# Reviewing a minibinder against a Gp49-like protein

The target, a Gp49-like PF05973 family protein from Bacteroidales: MDEQIREIFYSEDYESFYSMLNVRQQEKYDYVEHIIKTQRIVNSKFIKKIEGSEFYEARISVGSDEYRTIVFAINASNFVDCSQVLFLNSFLKKDKKQYKKEVRKAEKLIEKYLED

The starting design, a 66-residue minibinder: QDDDPDWDPEQREAYRRWKRLRDSGLLEQYMRQPDVLSPEEMRRILDEAAESVRRVRRFLRYLRGR

A model of the two together, with the target as the first chain:
Amino acid sequence: MDEQIREIFYSEDYESFYSMLNVRQQEKYDYVEHIIKTQRIVNSKFIKKIEGSEFYEARISVGSDEYRTIVFAINASNFVDCSQVLFLNSFLKKDKKQYKKEVRKAEKLIEKYLED
Amino acid sequence: QDDDPDWDPEQREAYRRWKRLRDSGLLEQYMRQPDVLSPEEMRRILDEAAESVRRVRRFLRYLRGR
Repeated sequence: MDEQIREIFYSEDYESFYSMLNVRQQEKYDYVEHIIKTQRIVNSKFIKKIEGSEFYEARISVGSDEYRTIVFAINASNFVDCSQVLFLNSFLKKDKKQYKKEVRKAEKLIEKYLED
Repeated sequence: QDDDPDWDPEQREAYRRWKRLRDSGLLEQYMRQPDVLSPEEMRRILDEAAESVRRVRRFLRYLRGR
């Protein structure tokens, strides 16, 4: 029986994207979410640090489509020690230009949460 | 169906097991229960993790300076 070791908090942007996914896509998202909630060391197929940033990417494969979620580790400087994570935005990965735009969007989202 | 070409048989079986447990309805931890926070609640959570907040703010200032 898998014990939950991480709490996931969701931005409105993430939930908006998730709600537009079909059932097959949502099942894969749910599985990756489960992996993040329950595994101390998460395989790099599911979570990776985004170099040069304070964010991680959650990786969701649906057939040949690769989705990404930008994740912030709230209460630790590394993912292994973290027990609270924030899901910021999510997208279908297309190219590096789009990816950079999505990371910038995540920066703006967390900045807004911090500015009040 | 497991359609991720990079998954090995063990990973595929783990996914199938999780899906069976979720679909059974017996184990609440396998069901999605999103905790979508208002901006105020999110700020409170982030304020409690002040070191992480300072780290992010320092990083954002660095990006602006380049």

The site spanned a helical target face around Tyr31, exposed strand residues including Phe9 and Phe72, and the C-terminal helix around Tyr113. Every structure and binding effect described here was predicted by computation, not measured. Each mutant was compared with the parent sequence, the best design up to that point.

## 1. Gln11Glu, Trp18Ile, Ile45Leu

Gln11 lay against target Lys45, Trp18 against target Asp30, Tyr31 and His34, and Ile45 against target Phe9 and Ile74. Predicted binding was weaker. No reliable pose emerged, though losing the broad tryptophan ring may have cost packing.

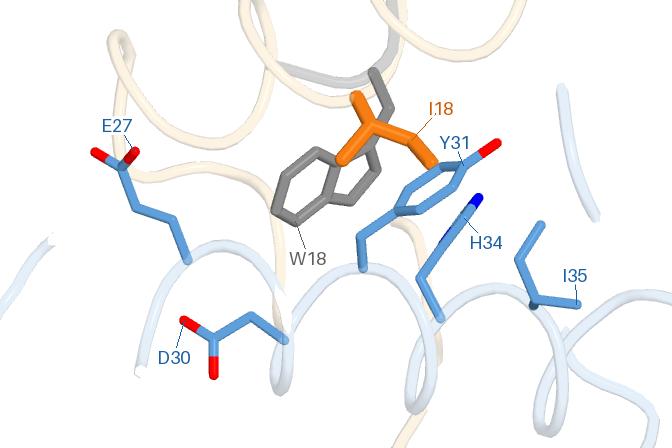
Trp18Ile overlaid on the parent's pose near target Tyr31 and His34, with the old side chain gray, the new orange and target residues blue. Here and below, any dashes link polar atoms that lie close in one sampled model; the discussion ignores those that don't recur across predictions.

## 2. Tyr15Phe, Val36Tyr, Phe59Ala

Tyr15 touched target Lys28 and Tyr31, Val36 target Glu15, and Phe59 target Ser53 and Glu54. Predicted binding was essentially unchanged. Phe15 kept both partners and added target Glu27, Tyr36 reached target Glu12, and Ala59 lost contact, so gains and losses may have canceled.

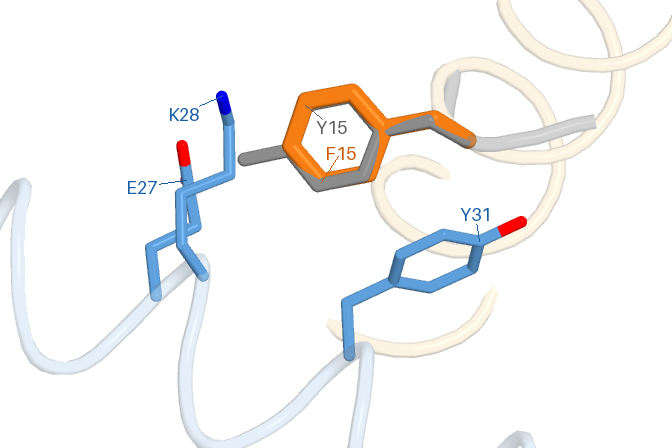
Tyr15Phe beside target Glu27, Lys28 and Tyr31.

## 3. Asp6Ser, Arg17Pro, Tyr30Phe

Asp6 made a backbone hydrogen bond with target Lys45, Arg17 grazed target Asp2, and Tyr30 rested on target His34. The mutant scored below the parent sequence. Its placement was uncertain, but proline plausibly disrupted the binder's first helix.

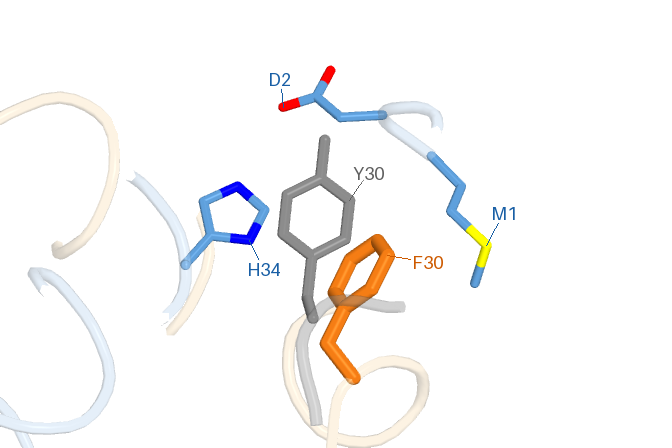
Tyr30Phe near target Met1, Asp2 and His34.

## 4. Asp3Glu, Tyr30Gly, Ser52Glu

Asp3 formed salt bridges with target Arg24 and Lys28, Tyr30 met target His34, and Ser52 hydrogen-bonded to the backbone of target Ile74. The score hardly moved, and the pose was too doubtful to explain why.

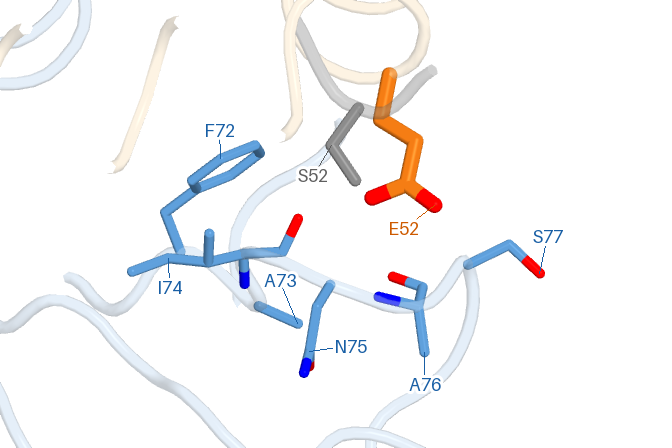
Ser52Glu beside the target segment from Phe72 to Ser77.

## 5. Asp3Gln, Asp35Gln, Arg43Ile

Asp3 paired with target Arg24 and Lys28, and Arg43 with target Asp116. Asp35 shared a backbone hydrogen bond with target Tyr10, near the like-charged target Glu7. The calculation had no preference and gave no dependable pose.

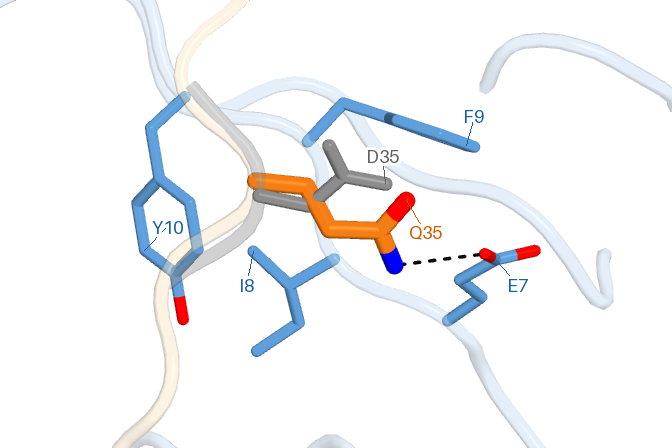
Asp35Gln near target Glu7 and Tyr10.

## 6. Arg32Asn, Leu37Glu, Val56Glu

Arg32 bridged target Glu15, Asp30 and Glu33. Leu37 covered target Phe9, and Val56 target Phe72, Ile110 and Leu114. The combination was computed to be unfavorable. Its contacts were unresolved, but it removed a complementary charge and put acids at two hydrophobic contacts, both plausible costs.

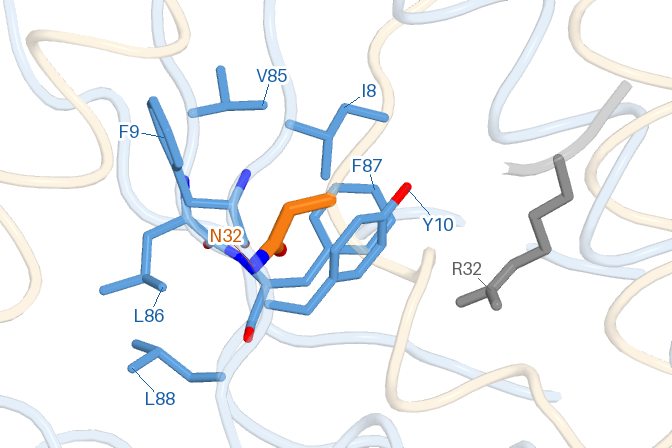
Arg32Asn overlaid on the parent's pose, with target Phe9, Tyr10 and Leu86.

## 7. Asp3Trp, Tyr15Leu, Leu37Asp

Asp3 paired with target Arg24 and Lys28, Tyr15 touched target Lys28 and Tyr31, and Leu37 covered target Phe9. Predicted binding was reduced, with no trustworthy pose. As in mutant 6, an acid may have been a poor partner for that phenylalanine.

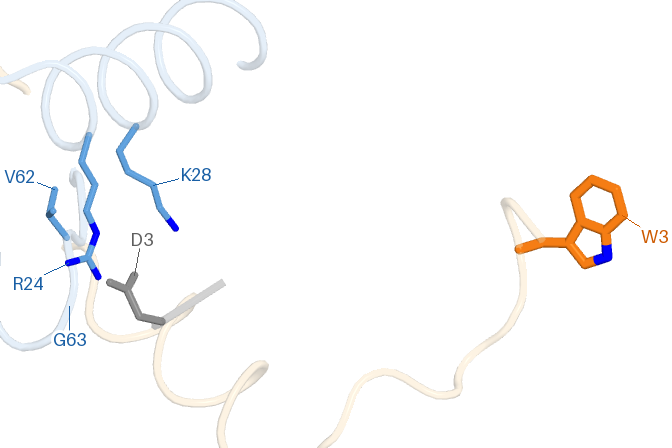
Asp3Trp overlaid on the parent's pose near target Arg24 and Lys28.

## 8. Gln1Glu, Arg17Tyr, Phe59Leu

Gln1 and Arg17 only brushed target Lys28 and Asp2, respectively, while Phe59 lay on target Ser53 and Glu54. The mutant scored level with the parent sequence. Its pose was uncertain, but these contacts may have contributed little.

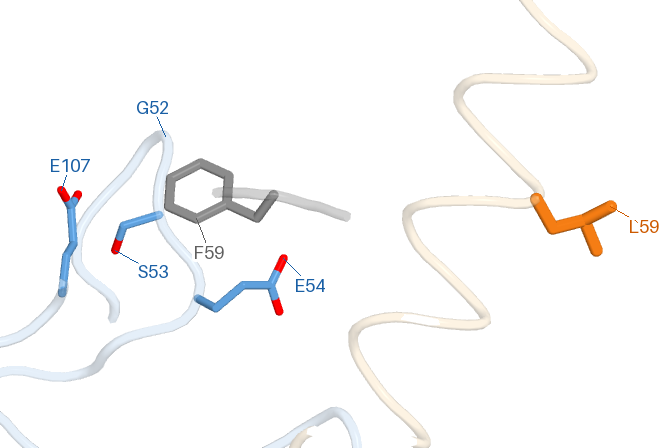
Phe59Leu overlaid on the parent's pose near target Ser53 and Glu54.

## 9. Pro9Glu, Val53Ser, Val56Thr

Pro9 and Val53 had no lasting contact, while Val56 sat against target Phe72, Ile110 and Leu114. Predicted binding was much stronger, and this mutant became the parent sequence.

Thr56 still touched target Phe72 and added a hydrogen bond to the backbone of target Ile74. Ser53 met target Asn75, Phe59 gained target Phe55 and Phe72, and Glu9 stayed clear. Threonine offers both a methyl and a hydroxyl, which probably suited a ring beside exposed backbone, although no substitution was tested alone.

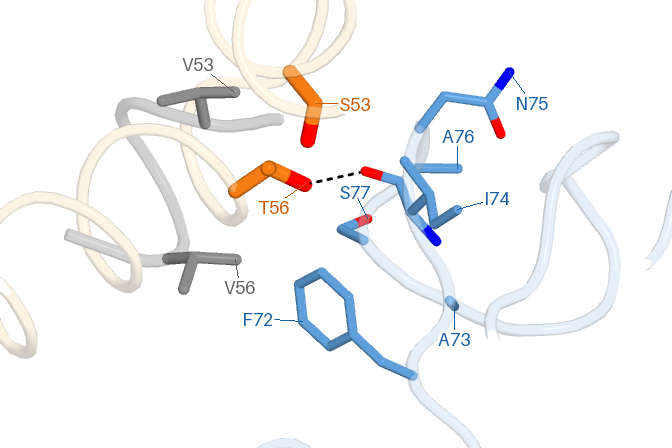
Val56Thr and Val53Ser near target Phe72, Ile74 and Asn75, with the old binder overlaid on the new pose.

## 10. Ala14Asp, Glu28Pro, Asp35Asn

Ala14 grazed target Tyr31, Asp35 grazed target Tyr10, and Glu28 had no stable partner. Predicted binding was improved, and all three were carried forward.

Asp14 hydrogen-bonded to target Tyr31, as did binder Gln11, while Tyr15 bonded to target Glu27. Pro28 and Asn35 added no contacts. A carboxylate is a good acceptor for a tyrosine hydroxyl, so this network may explain the gain, though proline could also have stiffened its loop.

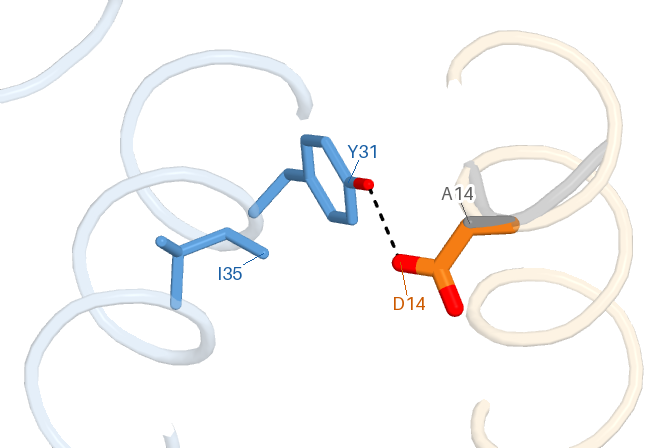
Ala14Asp beside target Tyr31 and Ile35.

## 11. Asp3Ala, Pro39Trp, Met42Trp

Asp3 now paired with target Arg68 and Lys93, Pro39 skimmed target Tyr113, and Met42 touched target Leu86 and Tyr113. The mutant scored far below the parent sequence. Both tryptophans added contacts around target Tyr113, but Ala3 made none. Lost salt bridges or strain from the bulky rings may have outweighed the extra packing.

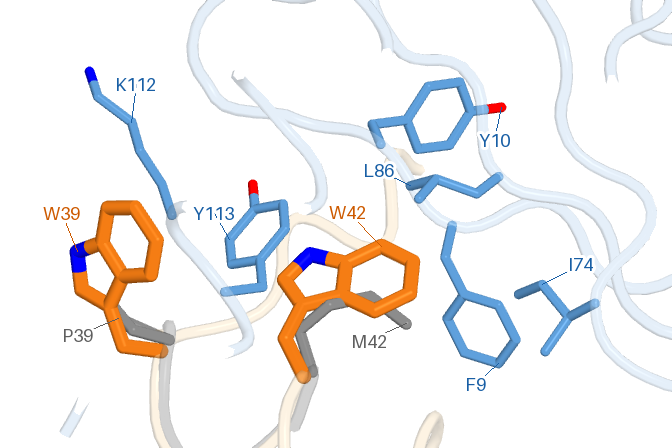
Met42Trp and Pro39Trp near target Phe9, Leu86 and Tyr113.

## 12. Trp18Phe, Leu37Pro, Arg61Asp

Trp18 covered target Glu27, Asp30, Tyr31 and His34, Leu37 touched target Phe9, and Arg61 had no steady partner. Predicted binding was about the same. Phe18 kept all but target Glu27, Pro37 still met target Phe9, and Asp61 remained free. An aromatic ring and a nonpolar contact apparently sufficed.

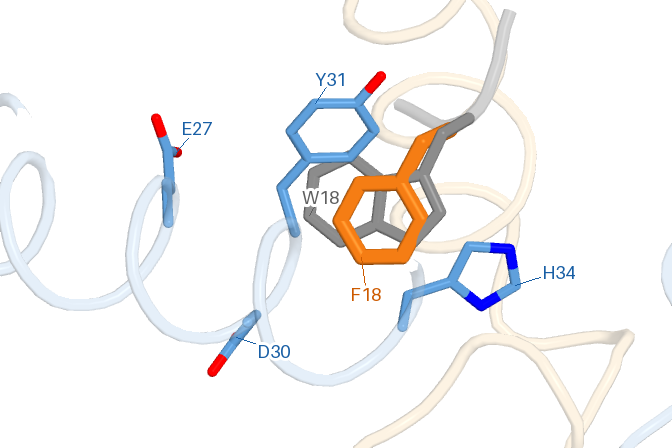
Trp18Phe against target Asp30, Tyr31 and His34.

## 13. Asp3Met, Asp14Gly, Arg55Ile

Asp3 paired with target Arg68 and Lys93, and Asp14 bonded to target Tyr31. Arg55 bridged to target Glu54, lay on target Phe72 and Ser77, and bonded to the backbone of target Ala73 and Ala76. The calculation strongly disfavored the mutant. Met3 and Gly14 barely reached the target, and Ile55 kept only target Ser77, so three polar anchors probably failed together.

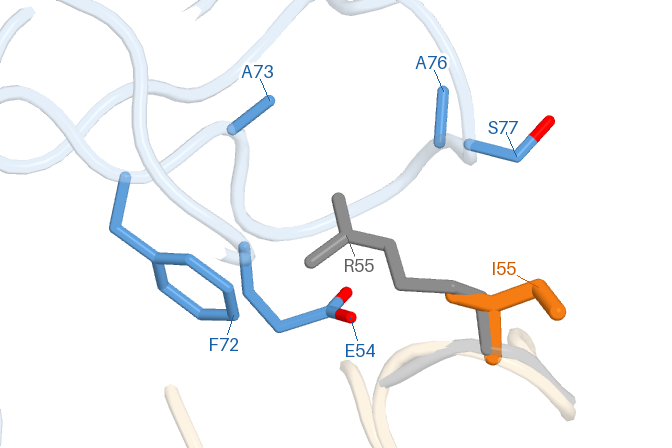
Arg55Ile near target Glu54, Phe72 and Ser77.

## 14. Pro5Val, Arg43Val, Arg64Asp

Pro5 had no regular contact, Arg43 bonded to target Asp116 and the backbone of target Glu115, and Arg64 touched target Leu114. Predicted binding was weaker. Val43 met target Tyr113, while Val5 and Asp64 made no steady contact. Losing positive charge beside this acidic terminus may have hurt, although mutant 5 had tolerated losing Arg43.

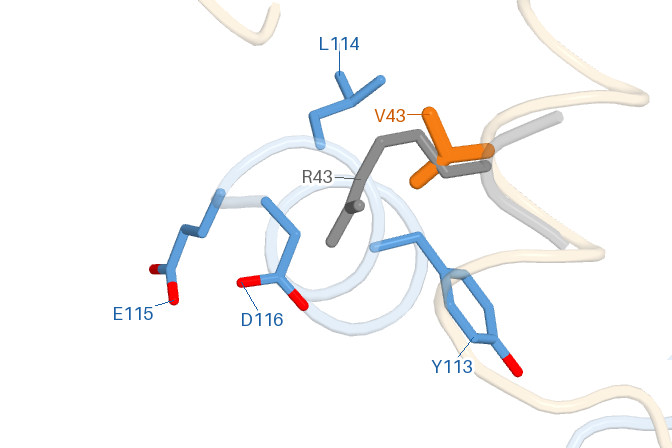
Arg43Val beside target Tyr113 and Asp116.

## 15. Ser53Tyr, Phe59Ile, Leu63Glu

Ser53 brushed target Asn75 and Ala76. Phe59 covered target Glu54, Phe55 and Phe72, and Leu63 target Glu107, Ile110 and Glu111. The substitutions were computed to be highly unfavorable. Tyr53 took over much of that surface, Ile59 and Glu63 lost contact, and Arg55 lost its salt bridge. Tyrosine's bulk or repulsion of Glu63 may have displaced the binder's third helix.

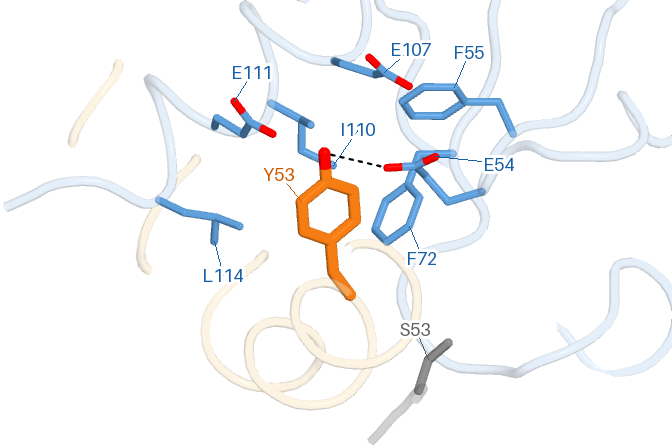
Ser53Tyr near target Phe55, Phe72 and Ile110, with the old binder overlaid on the new pose.

## 16. Asp3Phe, Leu27Ile, Arg32Glu

Asp3 paired with target Arg68 and Lys93, Leu27 grazed target Met1, and Arg32 bridged target Glu15, Asp30 and Glu33. Predicted binding was reduced. Phe3 only skimmed target Lys28, while Ile27 and Glu32 lost contact. The acidic cluster likely repelled the glutamate.

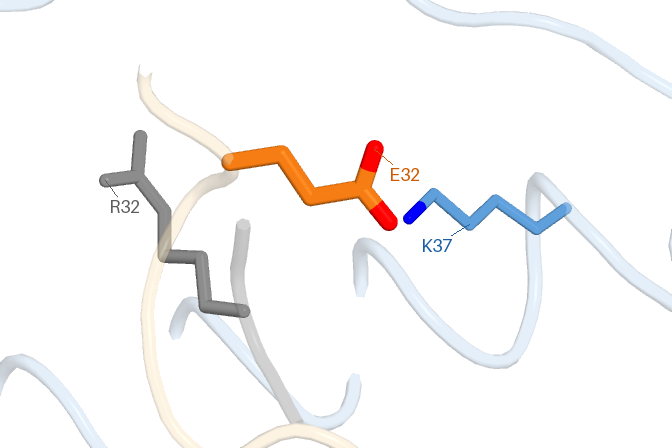
Arg32Glu and target Lys37, with the old binder overlaid on the new pose.

## 17. Asp14Ile, Arg43Val, Ala49Val

Asp14 bonded to target Tyr31, Arg43 to target Glu115 and Asp116, and Ala49 nestled against target Ile74 and Asn75. Predicted binding was far weaker, and no credible pose emerged. Arg43Val had accompanied a smaller loss in mutant 14, so a missing hydrogen bond at 14 or crowding at 49 may have added to it.

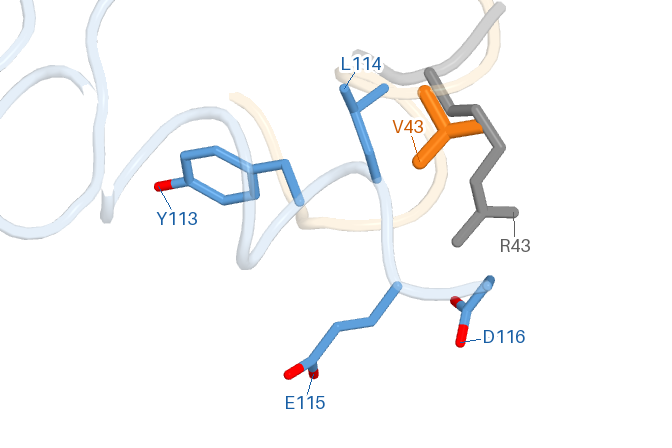
Arg43Val near target Glu115 and Asp116.

## 18. Arg22Lys, Gln29Glu, Arg43Trp

Arg22 paired with target Glu27, Gln29 brushed target Met1, and Arg43 paired with target Asp116. The mutant scored below the parent sequence. Lys22 shifted to target Asp30, Glu29 lost contact, and Trp43 lay on target Leu114. The new packing seemingly did not repay the lost salt bridges.

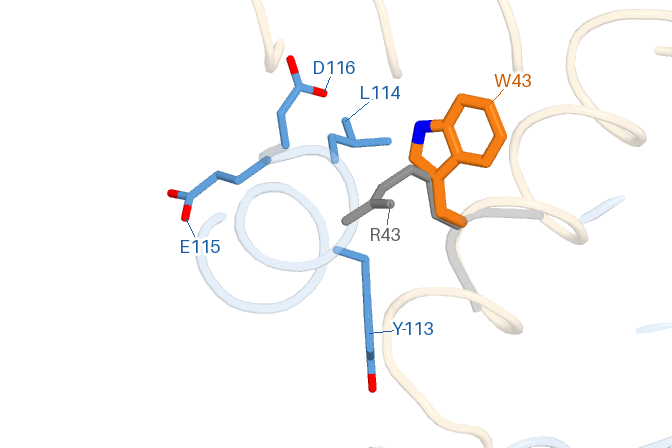
Arg43Trp beside target Leu114 and Asp116.

## 19. Asp4Pro, Asp6Glu, Tyr30Gly

Asp4 sat near the like-charged target Glu66, and Asp6 grazed target Lys45. Tyr30 touched target Met1, Asp2 and His34, hydrogen-bonding to that aspartate. The calculation disfavored the mutant. Pro4 packed against target Lys45, Arg59 and Glu66, Glu6 changed little, and Gly30 lost contact. Tyr30Gly had been tolerated in mutant 4, but the tyrosine had since gained partners and perhaps mattered more.

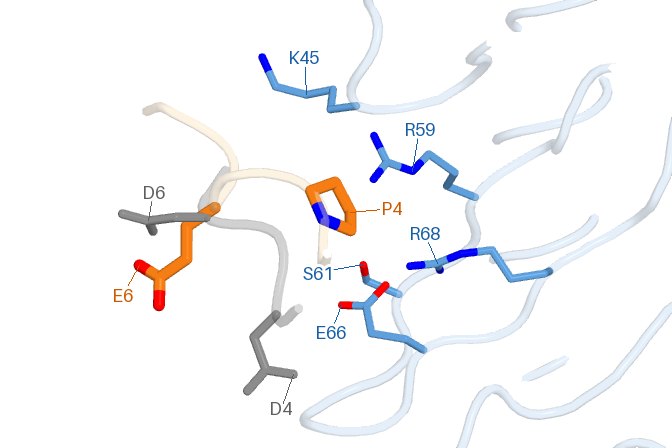
Asp4Pro and Asp6Glu near target Lys45 and Glu66, with the old binder overlaid on the new pose.

## The final design

Mutant 10 was best overall, scoring far above the start with a confidently predicted interface. It carried Pro9Glu, Ala14Asp, Glu28Pro, Asp35Asn, Val53Ser and Val56Thr.

Its sequence: QDDDPDWDEEQREDYRRWKRLRDSGLLPQYMRQPNVLSPEEMRRILDEAAESSRRTRRFLRYLRGR

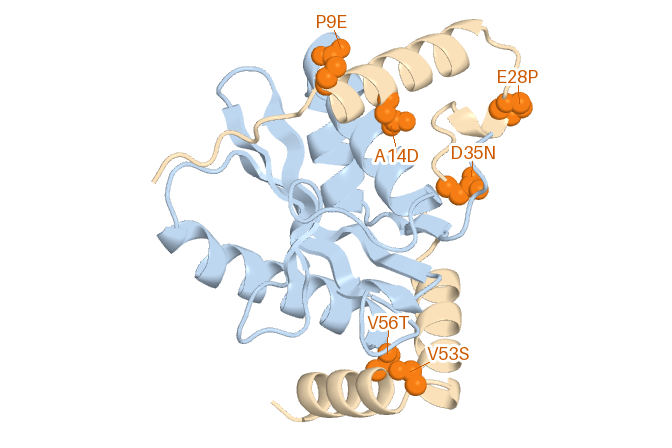
The final complex, target pale blue and binder pale orange, with side chains differing from the start as orange spheres.

## What the target wants

Substitutions always came in threes, so preferences at single positions remained inferences. Around target Tyr31, the predictions favored a hydrogen-bond acceptor at binder position 14 and aromatic rings at 15 and 18. Near target Phe72 and Ile74, they favored small hydroxyl side chains at 53 and 56, supported by Arg55, Phe59 and Leu63. Target Phe9 suited a nonpolar residue at 37.

The predictions also favored complementary charges: binder Arg22, Arg32 and Arg43 against target acids, and Asp3 against target Arg68 and Lys93. Mutants fared poorly when they put acids at 32, 37, 56 or 63, stripped Tyr30 of its hydrogen bonds, or added bulk at 39, 42, 49 or 53, even when that bulk made new contacts.